Target, a BPSL0761 family protein from Pseudomonas tohonis: MTMPNERTRSVIQTAVFLKQLSRMGDLPASIQSEATRLLRHFPSAEEIYDLGRFEEYLENSVSSEPNRELRIHLHNRMFSSS

Starting design, a 72-residue minibinder: PLSSYQRLVVDGYGFTLFRELKEAREKGSKELLEEVEERAESIVETLKKQFPGNDLIIRVFRVIFEAIKKMQ

The predicted pose of the binder on its target:
Amino acid sequence: MTMPNERTRSVIQTAVFLKQLSRMGDLPASIQSEATRLLRHFPSAEEIYDLGRFEEYLENSVSSEPNRELRIHLHNRMFSSS
Amino acid sequence: PLSSYQRLVVDGYGFTLFRELKEAREKGSKELLEEVEERAESIVETLKKQFPGNDLIIRVFRVIFEAIKKMQ
């Protein structure tokens, strides 16, 4: 089971690793090109933290929602704000 | 209940509005706040077209938007 803070840290650290691969001159060019391609659309740390803030805010906001399916939807966090 | 795809769509719209509201408030801009309200209305119309007859996805989106309007 992956906790939101562990997932957030993992995503951020993956971007750091891909940047290292894309700049490592002693790797095959195909590996460098793939790391560059993946980074093009990879989320930034700011975006991931904002997702965490959004999820935490929704989780805190739904205490009185009468519909069970809406409550379950709004409680399900994947990311953290820090 | 919403499908995984439908949940992804509504969460994406909610997150976009969350970021826009945060920016509008940081800048103190009434014009940006009005644009967020207009985008929320446009999103409701888009959801009605994408998922005809699905009242639950509209209700989920409205609950999300009302919740994020209360953030500080």

The target site is mostly helical. It combines hydrophobic L51, F54, Y57, L58 and L70 with charged E46, E47, D50 and R53, and continues through I72 and H73 into a loop at L74 and H75. The binder faces it with helices 1 and 3.

All structures here are computed, as is every verdict on binding; nothing is measured. Each variant changes the binder and is compared with the best design so far.

## Variant 1

Problem: Binder I68, in helix 3, packs against target F54. What does I to L at position 68 do?

Solution: Predicted affinity rises, and the change is kept. L68 touches both F54 and Y57 of the target. Leucine branches farther from the backbone, which probably helps it reach both rings.

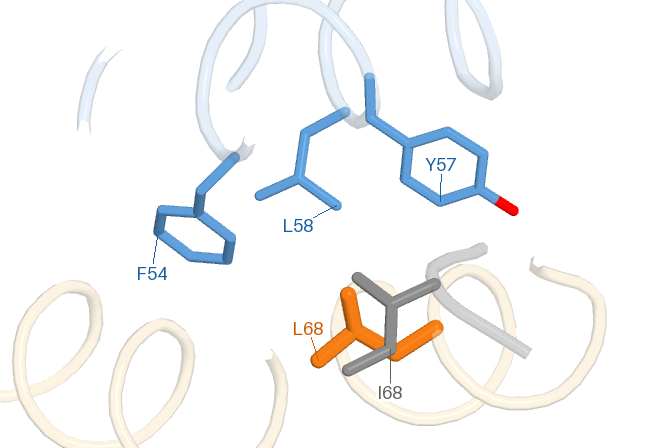
I to L at position 68 near target F54, Y57 and L58, with the old side chain gray, the new one orange and target residues blue. Dashes in these pictures mark polar contacts in a single prediction; the description keeps to bonds found in a majority of the models.

## Variant 2

Problem: In helix 3, R59 grazes target N67 and L70, while L68 meets F54 and Y57. What follows from R to K at position 59 with L to F at position 68?

Solution: The variant is expected to be a far weaker binder, with no reliable placement on the target. A ring at 68 may be too bulky, though either change could be responsible.

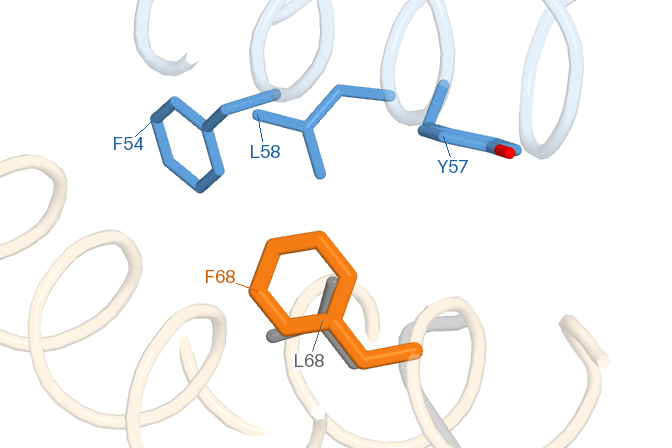
L to F at position 68, near target F54, Y57 and L58.

## Variant 3

Problem: D11, in helix 1, hydrogen-bonds to target H73, and L68 lies against F54 and Y57. How does D to V at position 11 fare with L to D at position 68?

Solution: The pair is predicted to weaken binding. V11 packs on target F54 and E55, D68 retains only F54, and binder K22 loses its salt bridge to target D50. Placing a charge against an aromatic patch is a plausible cost.

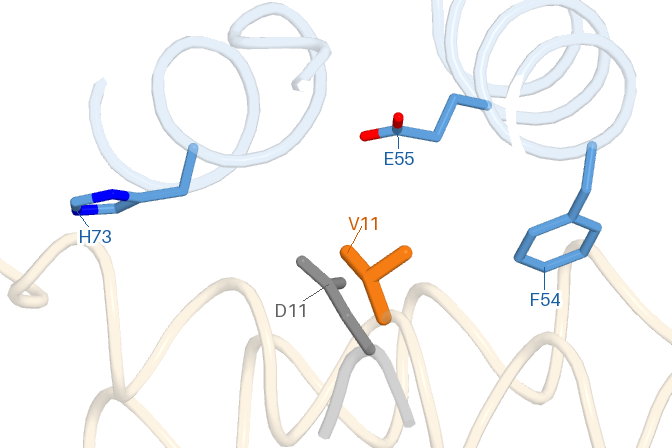
D to V at position 11, near target F54, E55 and H73.

## Variant 4

Problem: D11 bonds to target H73, and F15, also in helix 1, rests on D50, L51 and F54. What about D to Q at position 11 plus F to Y at position 15?

Solution: Predicted affinity hardly moves. Y15 preserves the packing and adds a hydrogen bond to target D50, while Q11 only brushes F54, H73 and N76. Gains and losses may cancel.

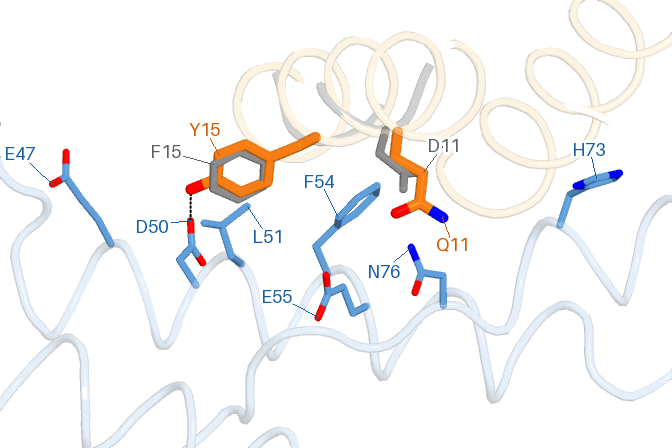
F to Y at position 15 and D to Q at position 11, amid target E47, D50, L51, F54, E55, H73 and N76.

## Variant 5

Problem: R7, in helix 1, hydrogen-bonds to target H73 and packs on H73 and N76. Does R to T at position 7 matter?

Solution: The calculation has no clear preference. T7 still packs on H73, so the lost contacts seem to contribute little here.

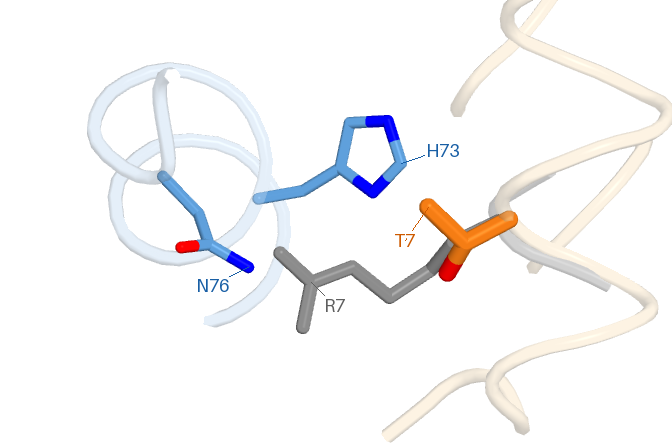
R to T at position 7, near target H73 and N76.

## Variant 6

Problem: L68 touches target F54 and Y57; M71, in the terminal loop, packs on Y57 and bonds to it through the backbone. What comes of L to I at position 68 with M to V at position 71?

Solution: This is predicted to diminish binding. I68 loses Y57, and V71 packs there without the hydrogen bond. Undoing variant 1 probably explains at least part of the decline.

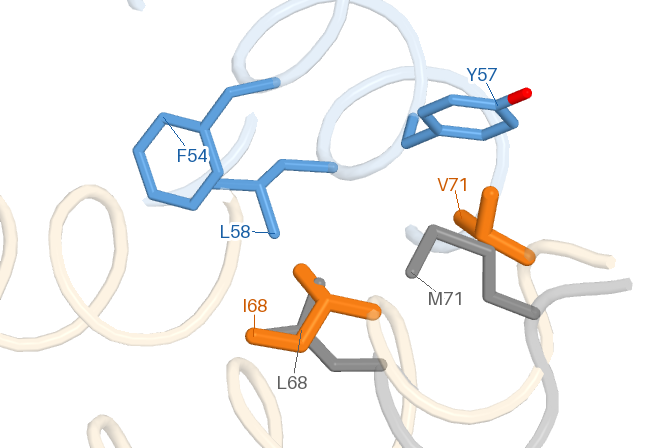
L to I at position 68 and M to V at position 71, near target F54, Y57 and L58.

## Variant 7

Problem: F15 covers target D50, L51 and F54, and R59 skims N67 and L70. What happens with F to P at position 15 and R to M at position 59?

Solution: Predicted affinity falls steeply, and no dependable complex emerges. Proline is the likelier cause, since it removes the ring and disrupts helical hydrogen bonding.

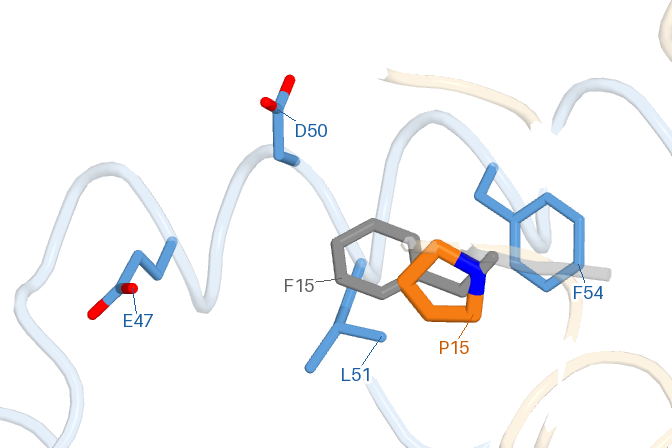
F to P at position 15, overlaid on the earlier design's pose, near target E47, D50, L51 and F54.

## Variant 8

Problem: F15 and L68 both contact target F54, with D50 and L51 beside the former and Y57 beside the latter. How do F to L at position 15 and L to Y at position 68 perform?

Solution: They are strongly disfavored by the calculation, which leaves the binder's position uncertain. Shrinking one side chain and enlarging the other may spoil the fit around F54.

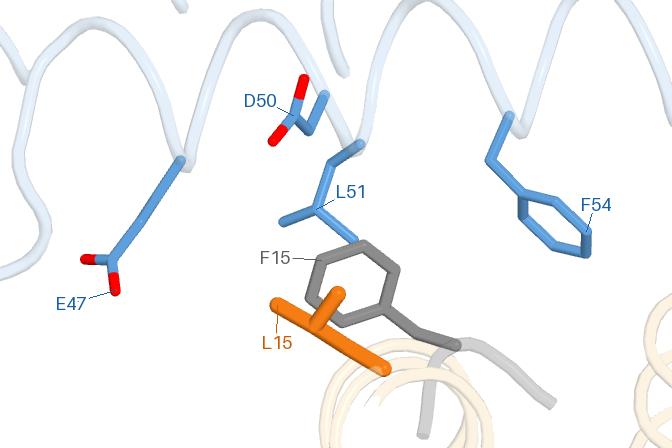
F to L at position 15, near target E47, D50, L51 and F54.

## Variant 9

Problem: D11 hydrogen-bonds to target H73. What does D to Q at position 11 do alone?

Solution: It is predicted to strengthen binding and is carried forward. Q11 bonds to the backbone of target H73, and binder R7 to that of I72. The longer, neutral amide may suit this stretch better. In hindsight, Y15 may have offset this benefit in variant 4.

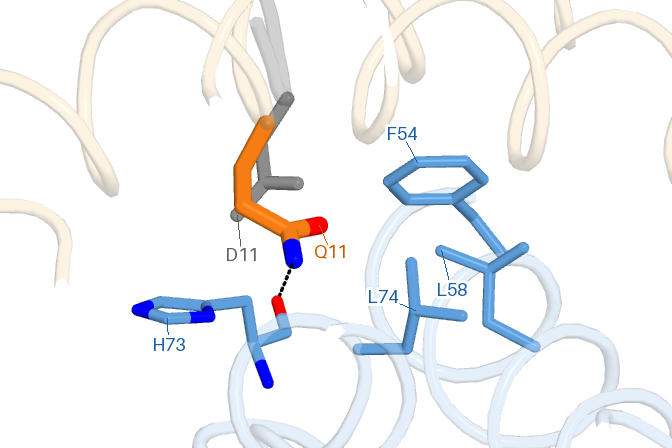
D to Q at position 11, near target F54, L58, H73 and L74.

## Variant 10

Problem: R7 now bonds to the backbone of target I72 and H75 and packs on H73. What is the effect of R to Y at position 7?

Solution: A weaker binder is expected. Y7 packs on H73 and bonds to its backbone instead, while binder V60 loses contact with H73. Since small threonine was tolerated earlier, the rigid ring may be the trouble.

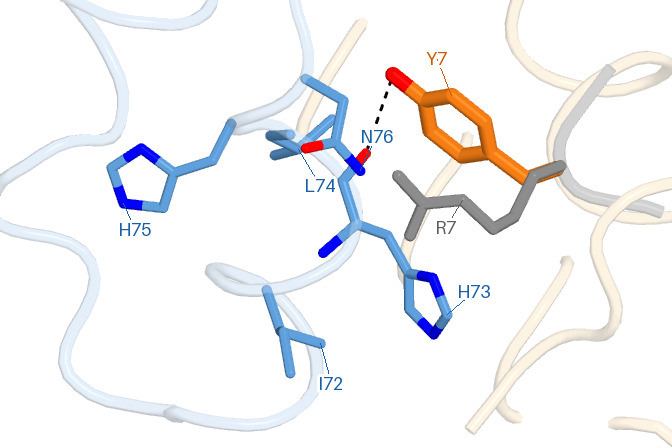
R to Y at position 7, beside target I72 through N76.

## Variant 11

Problem: Y5, in helix 1, makes no lasting target contact. How does Y to E at position 5 turn out?

Solution: Predicted binding stays about level. E5 also stays clear of the target, which probably explains the indifference.

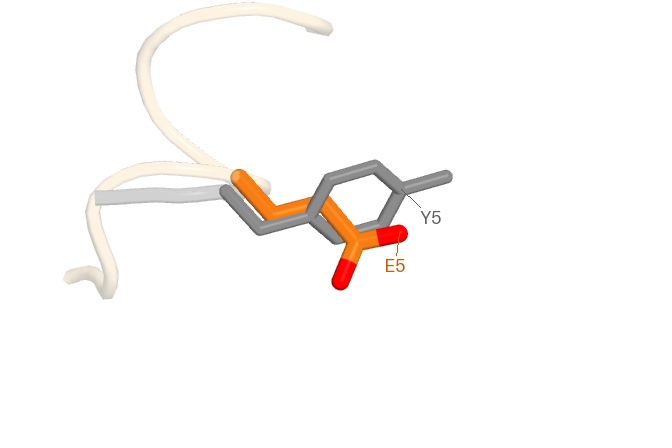
Y to E at position 5, with no target residue close enough to draw.

## Variant 12

Problem: R59 now packs against target L70. What does R to A at position 59 bring?

Solution: Predicted affinity is essentially unchanged. A59 scarcely reaches L70; binder R7 loses its bonds to the target backbone, and K22 gains a salt bridge to target E46. This tolerance points suspicion at positions 68 and 15 in variants 2 and 7.

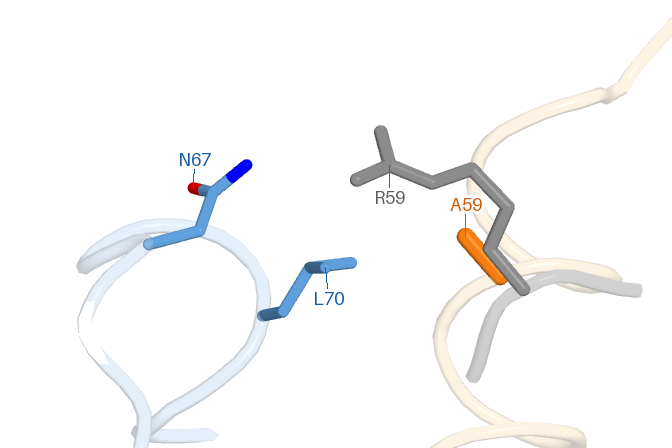
R to A at position 59, near target N67 and L70.

## Variant 13

Problem: G14, in helix 1, lightly touches target F54, as K70, in helix 3, does Y57. What results from G to Y at position 14 and K to Y at position 70?

Solution: The pair is predicted to weaken binding severely, with no credible docked arrangement. There may be no room for a ring at 14, but neither change is tested separately.

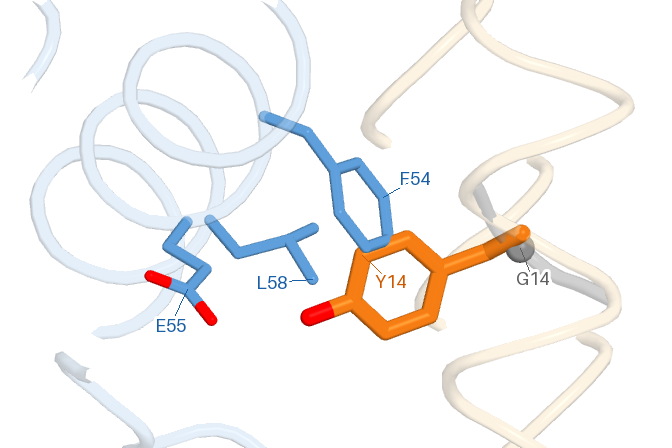
G to Y at position 14, overlaid on the earlier design's pose, near target F54, E55 and L58.

## Variant 14

Problem: Q11 bonds to the backbone of target H73; E20, in helix 1, has no steady target partner. How do Q to M at position 11 and E to K at position 20 fare?

Solution: They are predicted to boost binding, and both are kept. M11 packs on target F54 and L58, and binder R7 switches to the backbone of H73 and N76. K20 makes no steady contact. Hydrophobic packing may help, as may added positive charge facing an acidic site.

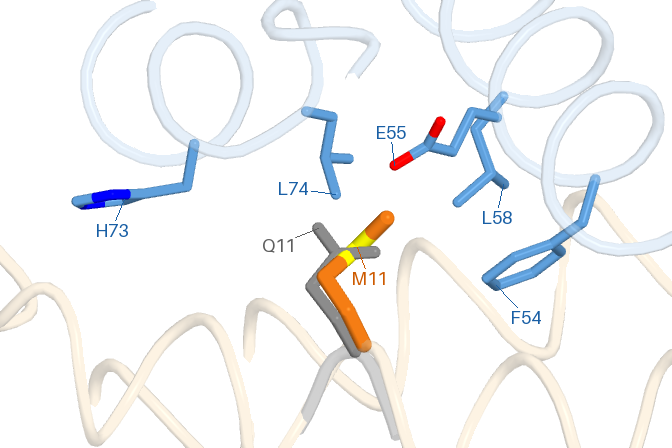
Q to M at position 11, near target F54, E55, L58, H73 and L74.

## Variant 15

Problem: F15 sits on target D50, L51 and F54, and K70 grazes Y57. What about F to M at position 15 with K to V at position 70?

Solution: Predicted affinity falls sharply. M15 keeps the same partners, V70 has none, and binder F18 loses target D50 and R53 while gaining Y57. A flat ring at 15 may matter, but the contacts do not explain so large a drop.

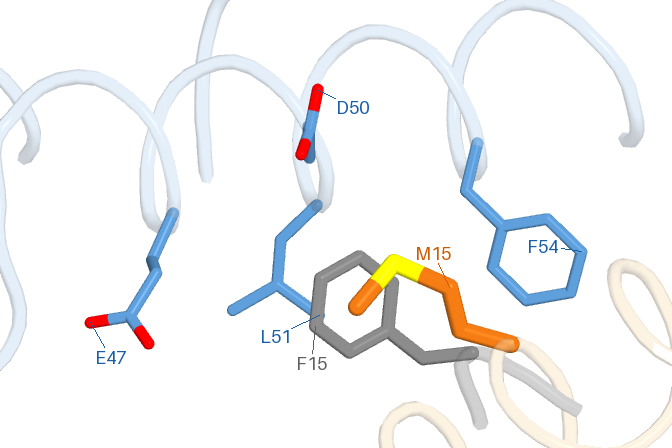
F to M at position 15, near target E47, D50, L51 and F54.

## Variant 16

Problem: P1, in the opening loop, brushes target E69 and H73; F18, in helix 1, packs on D50, R53 and F54. What do P to L at position 1 and F to Y at position 18 do?

Solution: The variant is expected to bind about equally well. L1 packs on target I72 and H73, while Y18 retains only F54, possibly an even trade.

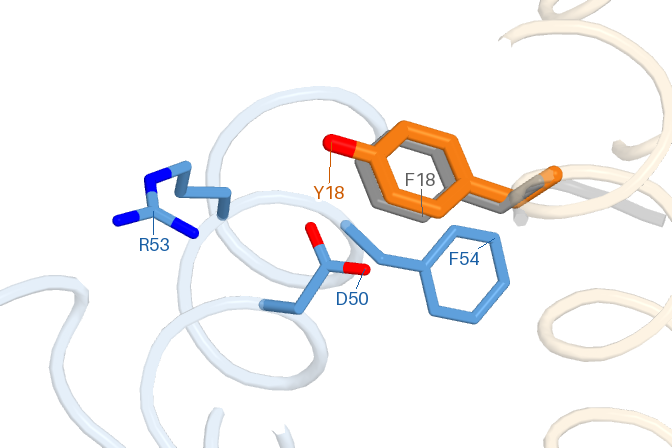
F to Y at position 18, near target D50, R53 and F54.

## Variant 17

Problem: M11 packs on target F54 and L58; E38, in helix 2, has no steady target contact. What follows from M to Q at position 11 and E to K at position 38?

Solution: The pair is favored by the calculation and kept. Q11 now packs on target L58, L74 and H75 and hydrogen-bonds to H75, including its backbone. Binder R7 also gains L74 and H75, while K38 stays out of contact. A closer fit to the loop or the charge change could be responsible.

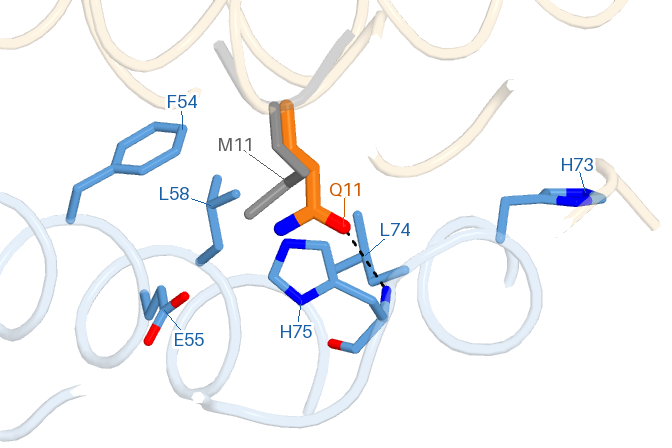
M to Q at position 11, near target F54, E55, L58, H73, L74 and H75.

## What the predictions favor

Variant 17 is the best design overall: PLSSYQRLVVQGYGFTLFRKLKEAREKGSKELLEEVEKRAESIVETLKKQFPGNDLIIRVFRVIFEALKKMQ

It carries Q11, K20, K38 and L68, and is expected to be a much stronger binder than the start, with a confidently modelled interface.

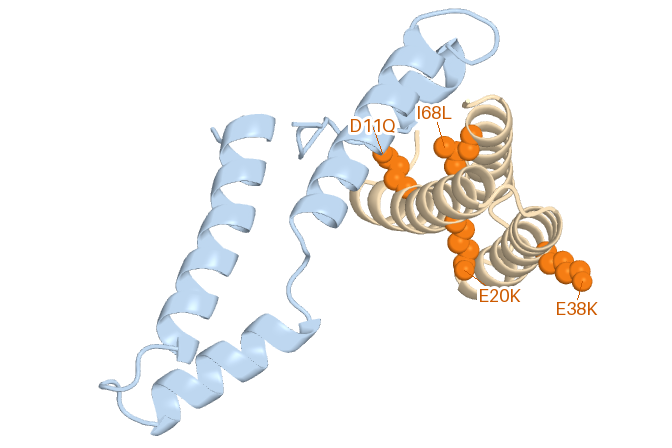
The final complex, with the target pale blue, the binder pale orange and side chains that differ from the start as orange spheres.

The predictions favor hydrophobic side chains around target F54 and Y57: phenylalanine at binder position 15 and leucine at 68, supported by F18 and M71. Binder V60, V63 and I64 cover target L70. Near the target loop, position 11 does well with a long, uncharged side chain, either glutamine for hydrogen bonding or methionine for packing, alongside R7.

Binder R19 and K22 supply positive charge for target E46, E47 and D50. Lysines at 20 and 38 accompany predicted gains but are never tested alone. Positions 5 and 59 appear tolerant.

The calculations argue against tyrosine at 7 and isoleucine at 68. They also caution against rings or aspartate at 68, nonaromatic residues at 15, bulk at 14, and tyrosine or valine at 70, though that evidence comes entirely from paired changes.